Engineer: The target is a response regulator transcription factor from Clostridium porci, possibly just one domain of it: MRVKNEIVISIPGLDMYPERRKIFCNGQKIFLTVKEYELLYLLSANPGKVMTYEQMYENVWKDYAQNIRNSTISYHVNNLKKKISFVLPAALFEIRCVREVGYCLEVNSK

The starting nanobody, numbered sequentially like the target, is: QVQLVESGGGLVQPGGSLRLSCAASGFTLSTYNSAWFRQAPGKEREGVSWLHRNGYVKTYVDSVKDRFTISRHNANNTVYLQMNMLKPEDTAIYYCAATKRKGINLSPSEYDYWGQGTQVTVSS

Computed backbone of the complex, before any changes:
């Protein structure tokens, strides 16, 4: 059964099809793990907002705002960034670490 | 006084193109997230496209992806919807809307300001 109202999220160089977990960088499909995809989606849906580690755990892991290790999130975000930068090395957006707080996706303007 | 005014609707043949404009006055569009909605006769108002206030992050419903493009020109405080490869099922009243609510949102109840709408008719 197809979902007629499927949403595509577009940022410069990147198209995301969240309901089918498909991502294209400049038309080239890339493959992310479930957690990498969900983190990218969360950050892309909240551009310019610093998402705390707790918010990232709550939205992606869905169970608790526990004292889960921030290194788990950093691991997934770093892998995600590497996969994107390999295909799109001159991206007009960045996923910036705000030390001890979390991450923010920013679209850079000239 | 805050106002959104749509223009650019009309009658067009299938496969044709139209460019809708939504001029804002009384506020600066670049501090708001913008969206286009449409409502066909007998149907609920549905989101079509969304634009983040930064002007770069965009959302489209799949049925219009690669056919419709949302954009904004800050100098004239206007958001646009370029509609290509139009189909009879695109026939609707198109509404421009703006909100300060954060995040991607295509729910009409989350929008603060609305235009009066512009009719788009794609005749078969």
């Amino acid at each position: 059964m197809r979902v007629k109202n499927e949403i595509v999220i577009s940022i410069p160089g990147l198209d995301m099809y969240p309901e089918r977990r498909k991502i294209f960088c400049n038309g080239q499909k890339i493959f992310l793990t479930v957690k990498e995809y969900e983190l990218l989606y969360l950050l892309s849906a909240n551009p310019g907002k610093v998402m705390t580690y707790e918010q990232m755990y709550e939205n992606v892991w869905k169970d608790y705002a526990q004292n889960i290790r921030n290194s788990t999130i950093s691991y997934h975000v770093n892998n995600l960034k590497k996969k994107i930068s390999f295909v799109l090395p001159a991206a007009l957006f960045e996923i910036r670490c705000v030390r001890e707080v979390g991450y923010c996706l920013e679209v850079n303007s000239k | 006084q805050v106002q959104l005014v749509e223009s650019g609707g009309g009658l067009v043949q299938p496969g044709g193109s139209l460019r809708l404009s939504c001029a804002a006055s009384g506020f600066t569009l670049s501090t708001y997230n913008s969206a286009w909605f449409r409502q066909a006769p007998g149907k609920e108002r549905e989101g079509v496209s969304w634009l983040h206030r930064n002007g770069y992050v965009k959302t489209y419903v799949d049925s219009v992806k690669d056919r419709f493009t949302i954009s904004r020109h800050n100098a004239n405080n206007t958001v646009y919807l370029q509609m290509n490869m139009l189909k009879p099922e695109d026939t609707a009243i198109y509404y421009c809307a703006a909100t300060k609510r954060k995040g991607i949102n295509l729910s009409p109840s989350e929008y603060d300001y609305w235009g009066q709408g512009t009719q788009v008719t794609v005749s078969s």

Analyst: All structures and binding effects here come from computation, not measurement.

Engineer: Is the nanobody's p.Lys58Gly variant, in CDR2, worse at binding than the starting design?

Analyst: Yes, it is predicted to be worse. Neither version settles into a reliable position on the target, so contacts can't explain why. The starting design remains our reference, the best so far.

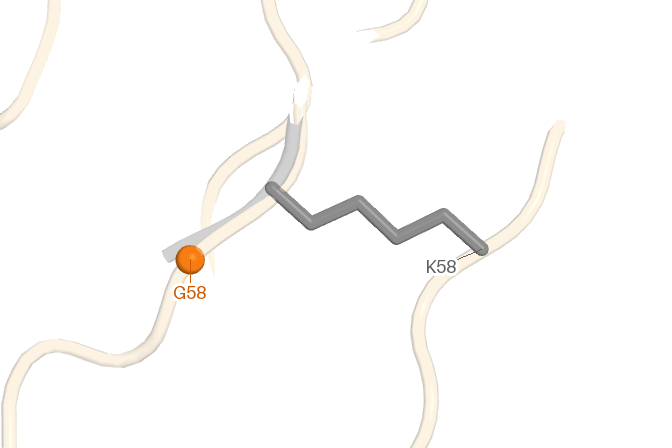
Close-up of p.Lys58Gly, old binder overlaid on the new pose, with old side chains gray, new ones orange and target residues blue, though none is near enough to draw here. Only one of the repeated predictions is pictured each time, with dashes for its possible hydrogen bonds; only those that persist from model to model count as bonds in the text.

Engineer: Consider p.Tyr56Trp + p.Thr59Phe, both in CDR2. Does the pair raise, lower or preserve binding?

Analyst: It lowers predicted binding. Both replacements add bulk, but the placement is still uncertain, and neither can be blamed individually.

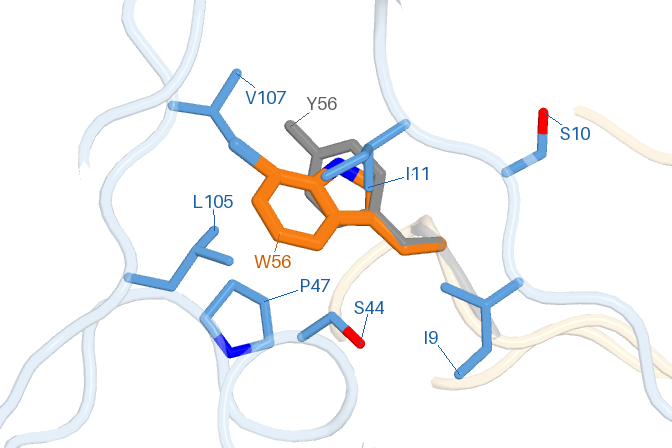
Position 56 with p.Tyr56Trp, old binder overlaid on the new pose, amid target residues including Ile11, Pro47 and Val107.

Engineer: How would p.Thr59Asn change the interaction?

Analyst: It would weaken it, according to the prediction. One polar side chain replaces another, and there is still no trustworthy pose to interpret.

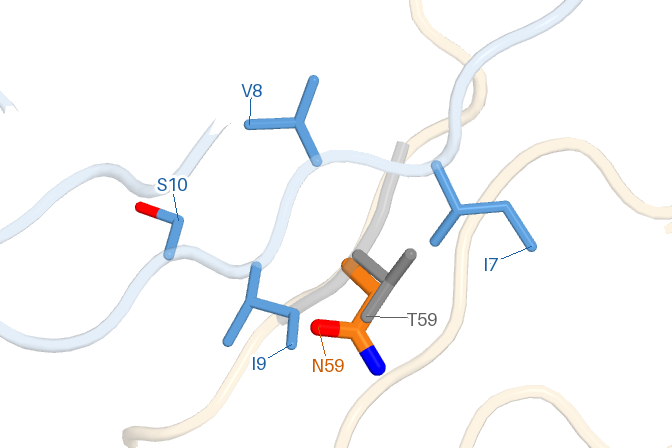
The p.Thr59Asn replacement with target Ile7, Val8, Ile9 and Ser10.

Engineer: Is p.Thr59Ala worse at binding than the reference?

Analyst: No, it's predicted to be better, and it becomes the reference. A credible pose now emerges, with Ala59 just grazing Ile7 and Val8 on a target strand. Since alanine contributes so little contact, I infer that its small size lets CDR2 lie close against that strand.

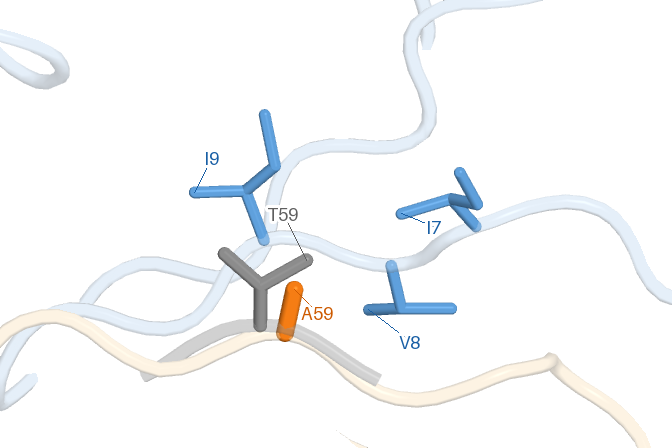
The p.Thr59Ala replacement with target Ile7, Val8 and Ile9.

Engineer: Take p.Tyr56Asp + p.Lys58Pro. Does that raise, lower or preserve binding?

Analyst: It lowers it sharply in the prediction, and the pose becomes unreliable. In the reference, Tyr56 rests against target Val107 and Ser109, while Lys58 forms a backbone-to-backbone hydrogen bond with target Ser10. Aspartate trades a ring for a charge, and proline lacks the backbone NH used in strand pairing. Either could be responsible.

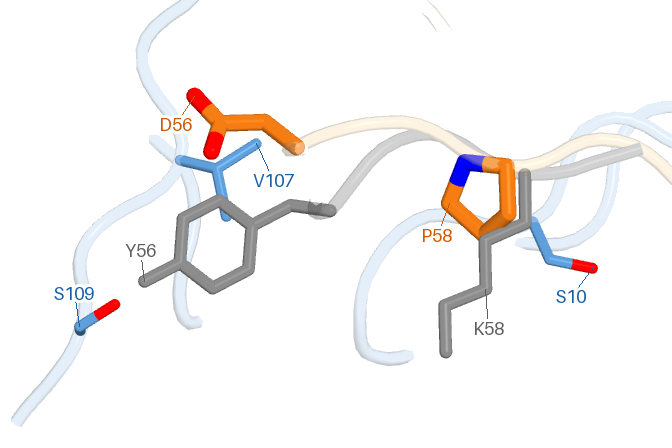
The p.Tyr56Asp + p.Lys58Pro pair with target Ser10, Val107 and Ser109.

Engineer: What would p.Lys58Gln + p.Leu106Tyr, the latter in CDR3, do to the interaction?

Analyst: They likely wouldn't change predicted binding, so the reference stands. Gln58 keeps the backbone bond to target Ser10, suggesting that lysine's charge is dispensable. Tyr106 leans on target Ile7 as leucine does. Elsewhere, binder Trp50 picks up target Ile7, while binder Ile104 lets go of target Ile9.

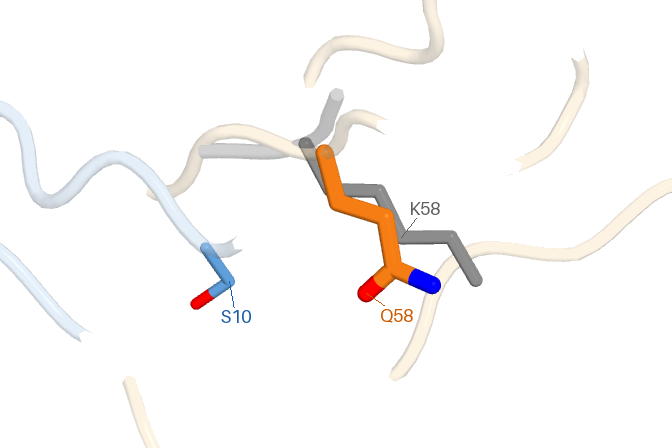
The p.Lys58Gln replacement with target Ser10.

Engineer: Does p.Val57Ala bind worse than the reference?

Analyst: Yes, the prediction is worse. This CDR2 valine touches both Ile11 and Pro47 of the target, whereas alanine reaches only Pro47. The shorter side chain probably leaves a hydrophobic space underfilled, so we keep valine.

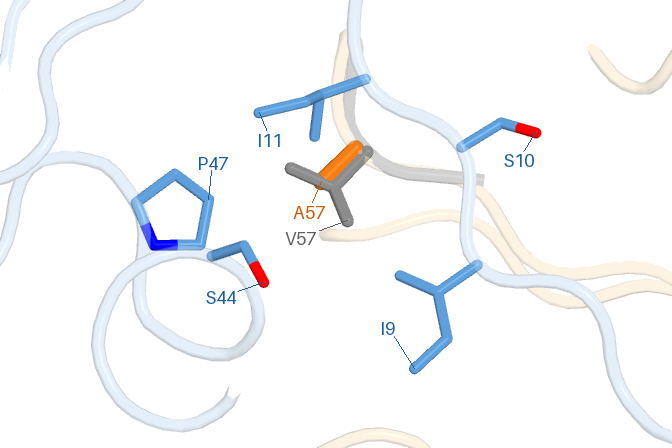
The p.Val57Ala replacement among target residues including Ile11, Ser44 and Pro47.

Engineer: Consider p.Tyr56Ile. Is binding raised, lowered or preserved?

Analyst: Preserved, as modelled, and the reference is unchanged. Isoleucine holds on to target Val107 and exchanges Ser109 for Pro47, while binder Asp62 loses touch with target Val8. Nonpolar bulk apparently serves here even without a ring or hydroxyl.

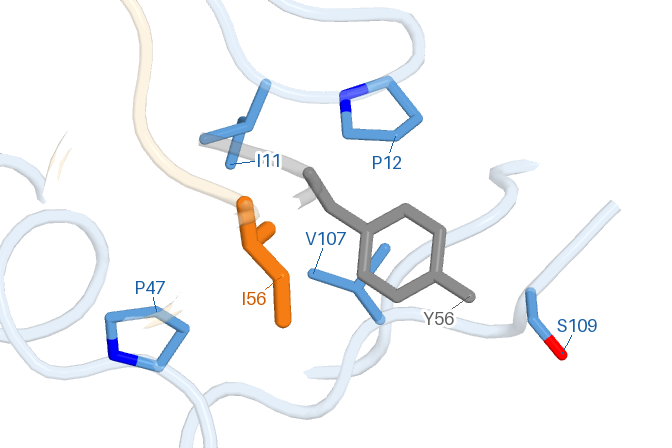
The p.Tyr56Ile replacement with target Ile11, Pro12, Pro47, Val107 and Ser109.

Engineer: How would p.Lys58Leu + p.Ala59Glu affect the interaction?

Analyst: They would greatly weaken predicted binding, leaving no dependable pose. Leucine could in principle keep the backbone bond to target Ser10. Glutamate puts a larger, charged group where alanine brushes the target's hydrophobic Ile7 and Val8. That makes it a plausible culprit, but this trial doesn't separate them.

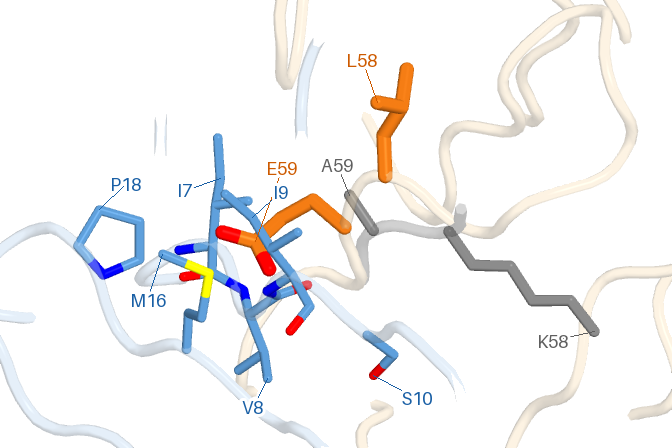
The p.Lys58Leu + p.Ala59Glu variant laid onto the earlier design's pose, with target residues including Ile7, Val8, Ile9 and Ser10.

Engineer: Is p.Lys102Leu, in CDR3, a worse binder than the reference?

Analyst: No, they're predicted to be comparable, and Lys102 stays. Neither side chain makes lasting contact with the target, which probably explains why removing the charge matters so little.

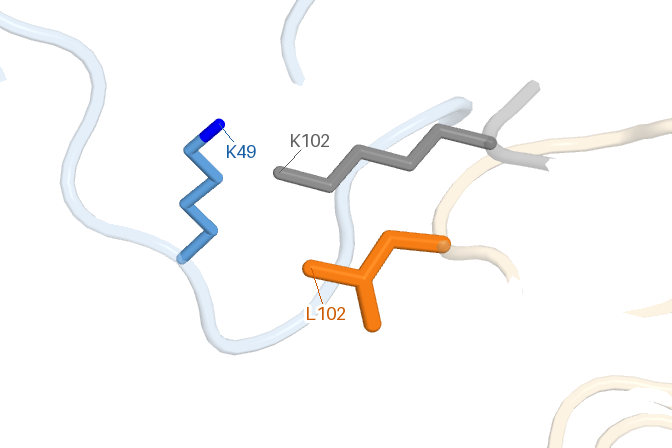
The p.Lys102Leu replacement with target Lys49.

Engineer: Now p.Val57Glu. Does it raise, lower or preserve binding?

Analyst: It lowers predicted binding severely, and the nanobody no longer has a well-defined placement. Valine's position against target Ile11 and Pro47 would be a costly place to bury a carboxylate. Together with the alanine result, this suggests that the site needs a nonpolar side chain of sufficient size.

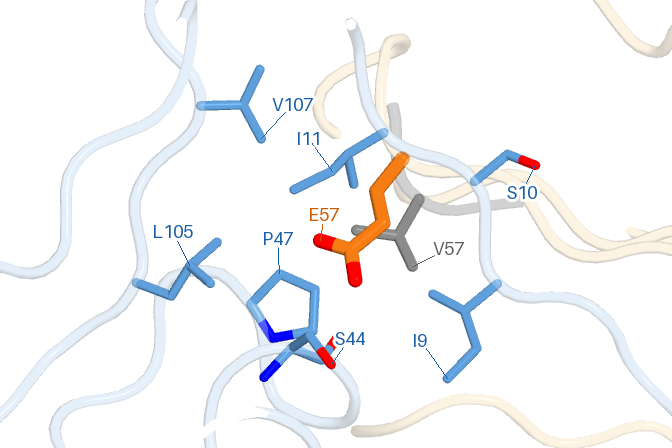
The p.Val57Glu replacement among target residues including Ile9, Ile11, Pro47 and Val107.

Engineer: How would p.His52Leu + p.Lys58Tyr, both in CDR2, alter the interaction?

Analyst: They would weaken it greatly in the model, with no convincing pose left. The reference has His52 against target Pro47 and the Lys58 backbone bonded to target Ser10. Losing one ring or introducing the other might disturb that arrangement, but I can't tell which.

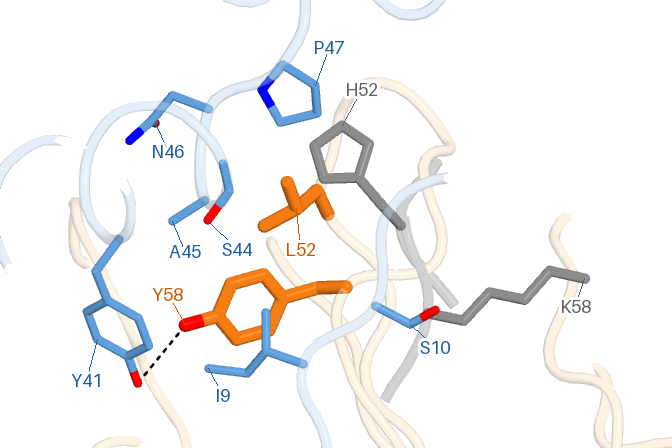
The p.His52Leu + p.Lys58Tyr pair with target residues including Ser10, Tyr41, Ala45 and Pro47.

Engineer: Is p.Tyr56Trp on its own worse at binding than the reference?

Analyst: No, it's predicted to be better, and we carry it forward. Tyrosine contacts target Val107 and Ser109, whereas tryptophan spans Val107 and Pro12. Its broader ring probably covers this nonpolar patch more fully. The earlier trial containing Trp56 had phenylalanine rather than alanine at binder position 59, which may have masked the benefit.

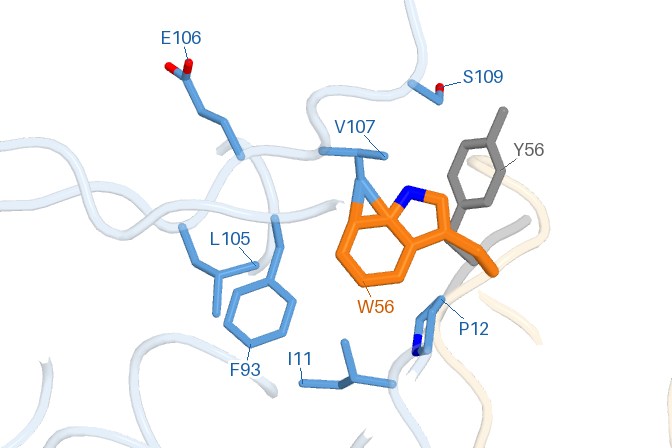
The p.Tyr56Trp replacement among target residues including Ile11, Pro12, Val107 and Ser109.

Engineer: Consider p.Ala59Trp. Does binding rise, fall or hold?

Analyst: It falls steeply in the prediction, and the pose is no longer credible. Where alanine skims target Ile7 and Val8, there is probably no room for an indole ring. Every larger residue tried here, alone or in a pair, comes with an uncertain pose.

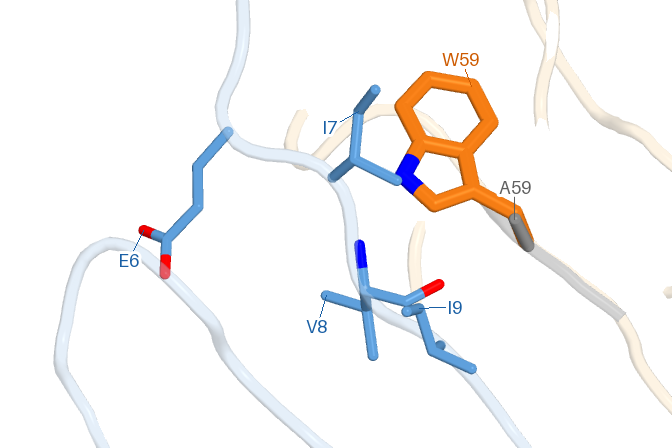
The p.Ala59Trp variant laid onto the earlier design's pose, with target Glu6, Ile7, Val8 and Ile9.

Engineer: How would p.Ile104Met, in CDR3, change the interaction?

Analyst: It likely wouldn't change predicted binding. Isoleucine sits against target Ile9 and Ala45, while the flexible methionine reaches Ile7 instead. This looks like an even exchange of hydrophobic contacts, and the reference keeps Ile104.

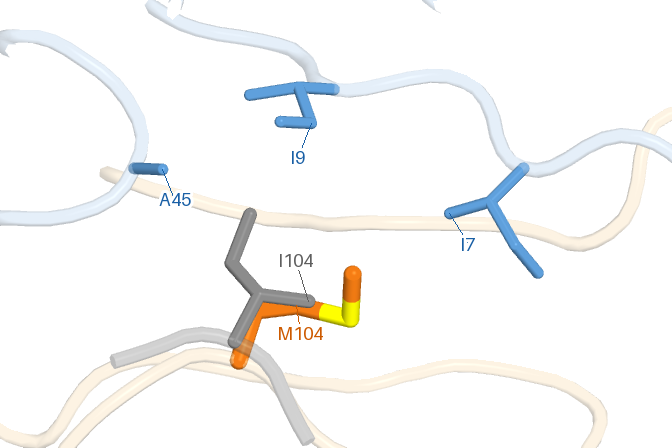
The p.Ile104Met replacement with target Ile7, Ile9 and Ala45.

Engineer: Is p.His52Tyr + p.Ile104Met worse at binding than the reference?

Analyst: No, it's predicted to be far better, and both replacements enter the reference. Tyr52 keeps histidine's contact with target Pro47 and adds a hydrogen bond to that residue's backbone. Met104 gives up target Ile9 for Ile7, retains Ala45 and forms a backbone-to-backbone hydrogen bond with it. Binder Trp50 also gains target Pro47, although binder Asp62 loses a salt bridge to target Arg20.

Because Met104 alone makes little difference, Tyr52 appears to drive the gain, possibly with methionine's help. Its longer reach and hydroxyl may secure the target's Pro47 loop.

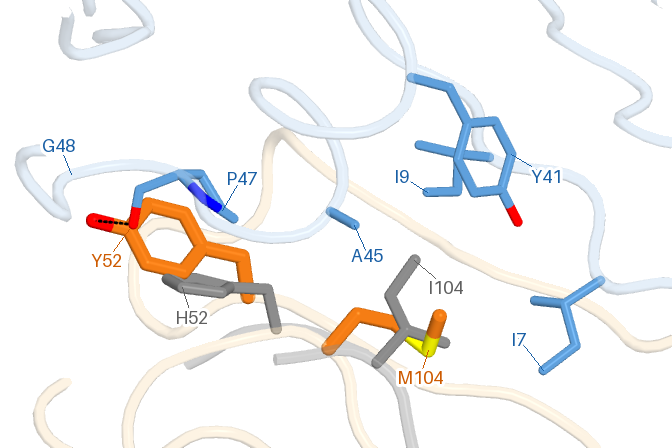
The p.His52Tyr + p.Ile104Met pair with target residues including Ile7, Ile9, Ala45 and Pro47.

Engineer: Take p.Trp56Met + p.Gly103Asn. Do they raise, lower or preserve binding?

Analyst: They lower predicted binding by a wide margin. Met56 touches target Pro12, Val107 and Ser109, just as Trp56 does in the current reference. In CDR3, Gly103 lightly brushes target Ala45 and Asn46, whereas Asn103 meets Lys49.

Other contacts shift too. Binder Trp50 moves from target Pro47 to Ile7, and binder Ala59 gains target Ile9. Binder Lys65 and Met104 lose target Tyr17 and Ile7, respectively. This trial alone can't assign the loss to either replacement.

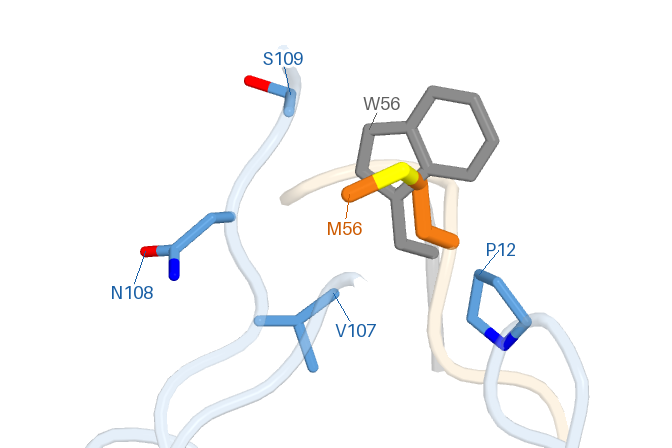
The p.Trp56Met replacement with target Pro12, Val107, Asn108 and Ser109.

Engineer: How would p.Gly103Asn alone change the interaction?

Analyst: It would weaken it greatly, by the prediction, so Gly103 stays. Asparagine only grazes target Asn46, yet binder Tyr52 loses its hydrogen bond to target Pro47, and binder Trp56 loses target Pro12. Binder Trp50 again slides from Pro47 to Ile7, while binder Asp62 gains target Val8.

I infer that glycine allows a close approach or loop shape that supports the wider interface. Asn103 is enough to produce a large loss, leaving Met56's own effect unresolved.

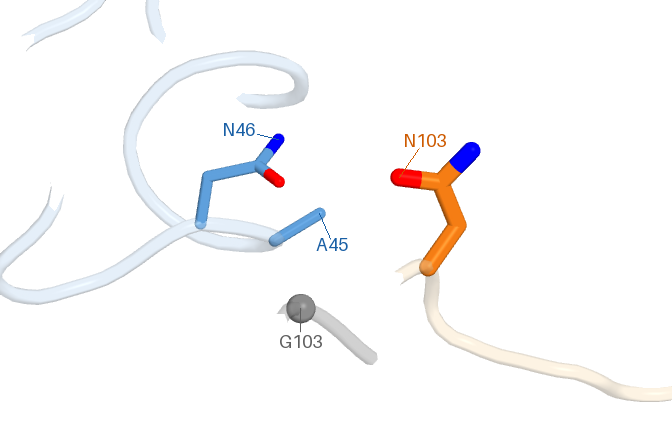
The p.Gly103Asn replacement with target Ala45 and Asn46.

Engineer: Which design is best overall?

Analyst: The one carrying p.His52Tyr + p.Tyr56Trp + p.Thr59Ala + p.Ile104Met. It has a confidently modelled interface and is predicted to bind far better than the start.

Its sequence is: QVQLVESGGGLVQPGGSLRLSCAASGFTLSTYNSAWFRQAPGKEREGVSWLYRNGWVKAYVDSVKDRFTISRHNANNTVYLQMNMLKPEDTAIYYCAATKRKGMNLSPSEYDYWGQGTQVTVSS

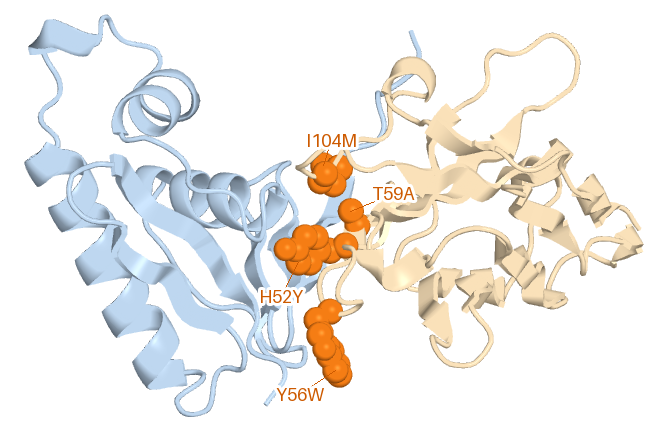
The whole final complex, with the target pale blue, the binder pale orange and side chains that differ from the start as orange spheres.

Engineer: What does this target want from a binder?

Analyst: The predictions favor backbone pairing along its exposed strand, flanked by hydrophobic contacts. Binder Lys58, Tyr60 and Asp62 make backbone hydrogen bonds with target Ser10, Val8 and Glu6, respectively. Nearby, framework Lys65 forms a salt bridge with target Asp15 and rests on Val8 and Tyr17, though no trial tests it.

In CDR2, the favored choices are a small alanine at 59, a nonpolar valine at 57 against target Ile11 and Pro47, and a broad tryptophan at 56 over target Pro12 and Val107. Tyrosine at 52 both contacts and hydrogen-bonds to target Pro47, with binder Trp50 alongside. In CDR3, the predictions favor glycine at 103 and hydrophobic residues at 104 and 106 against target Ile7, with the backbone of 104 bonded to target Ala45.

They argue against bulk at binder position 59, shrinking or charging 57, and asparagine at 103. Position 58 calls for caution: glutamine appears tolerated, but glycine fares worse, as do the pairs containing proline, leucine or tyrosine.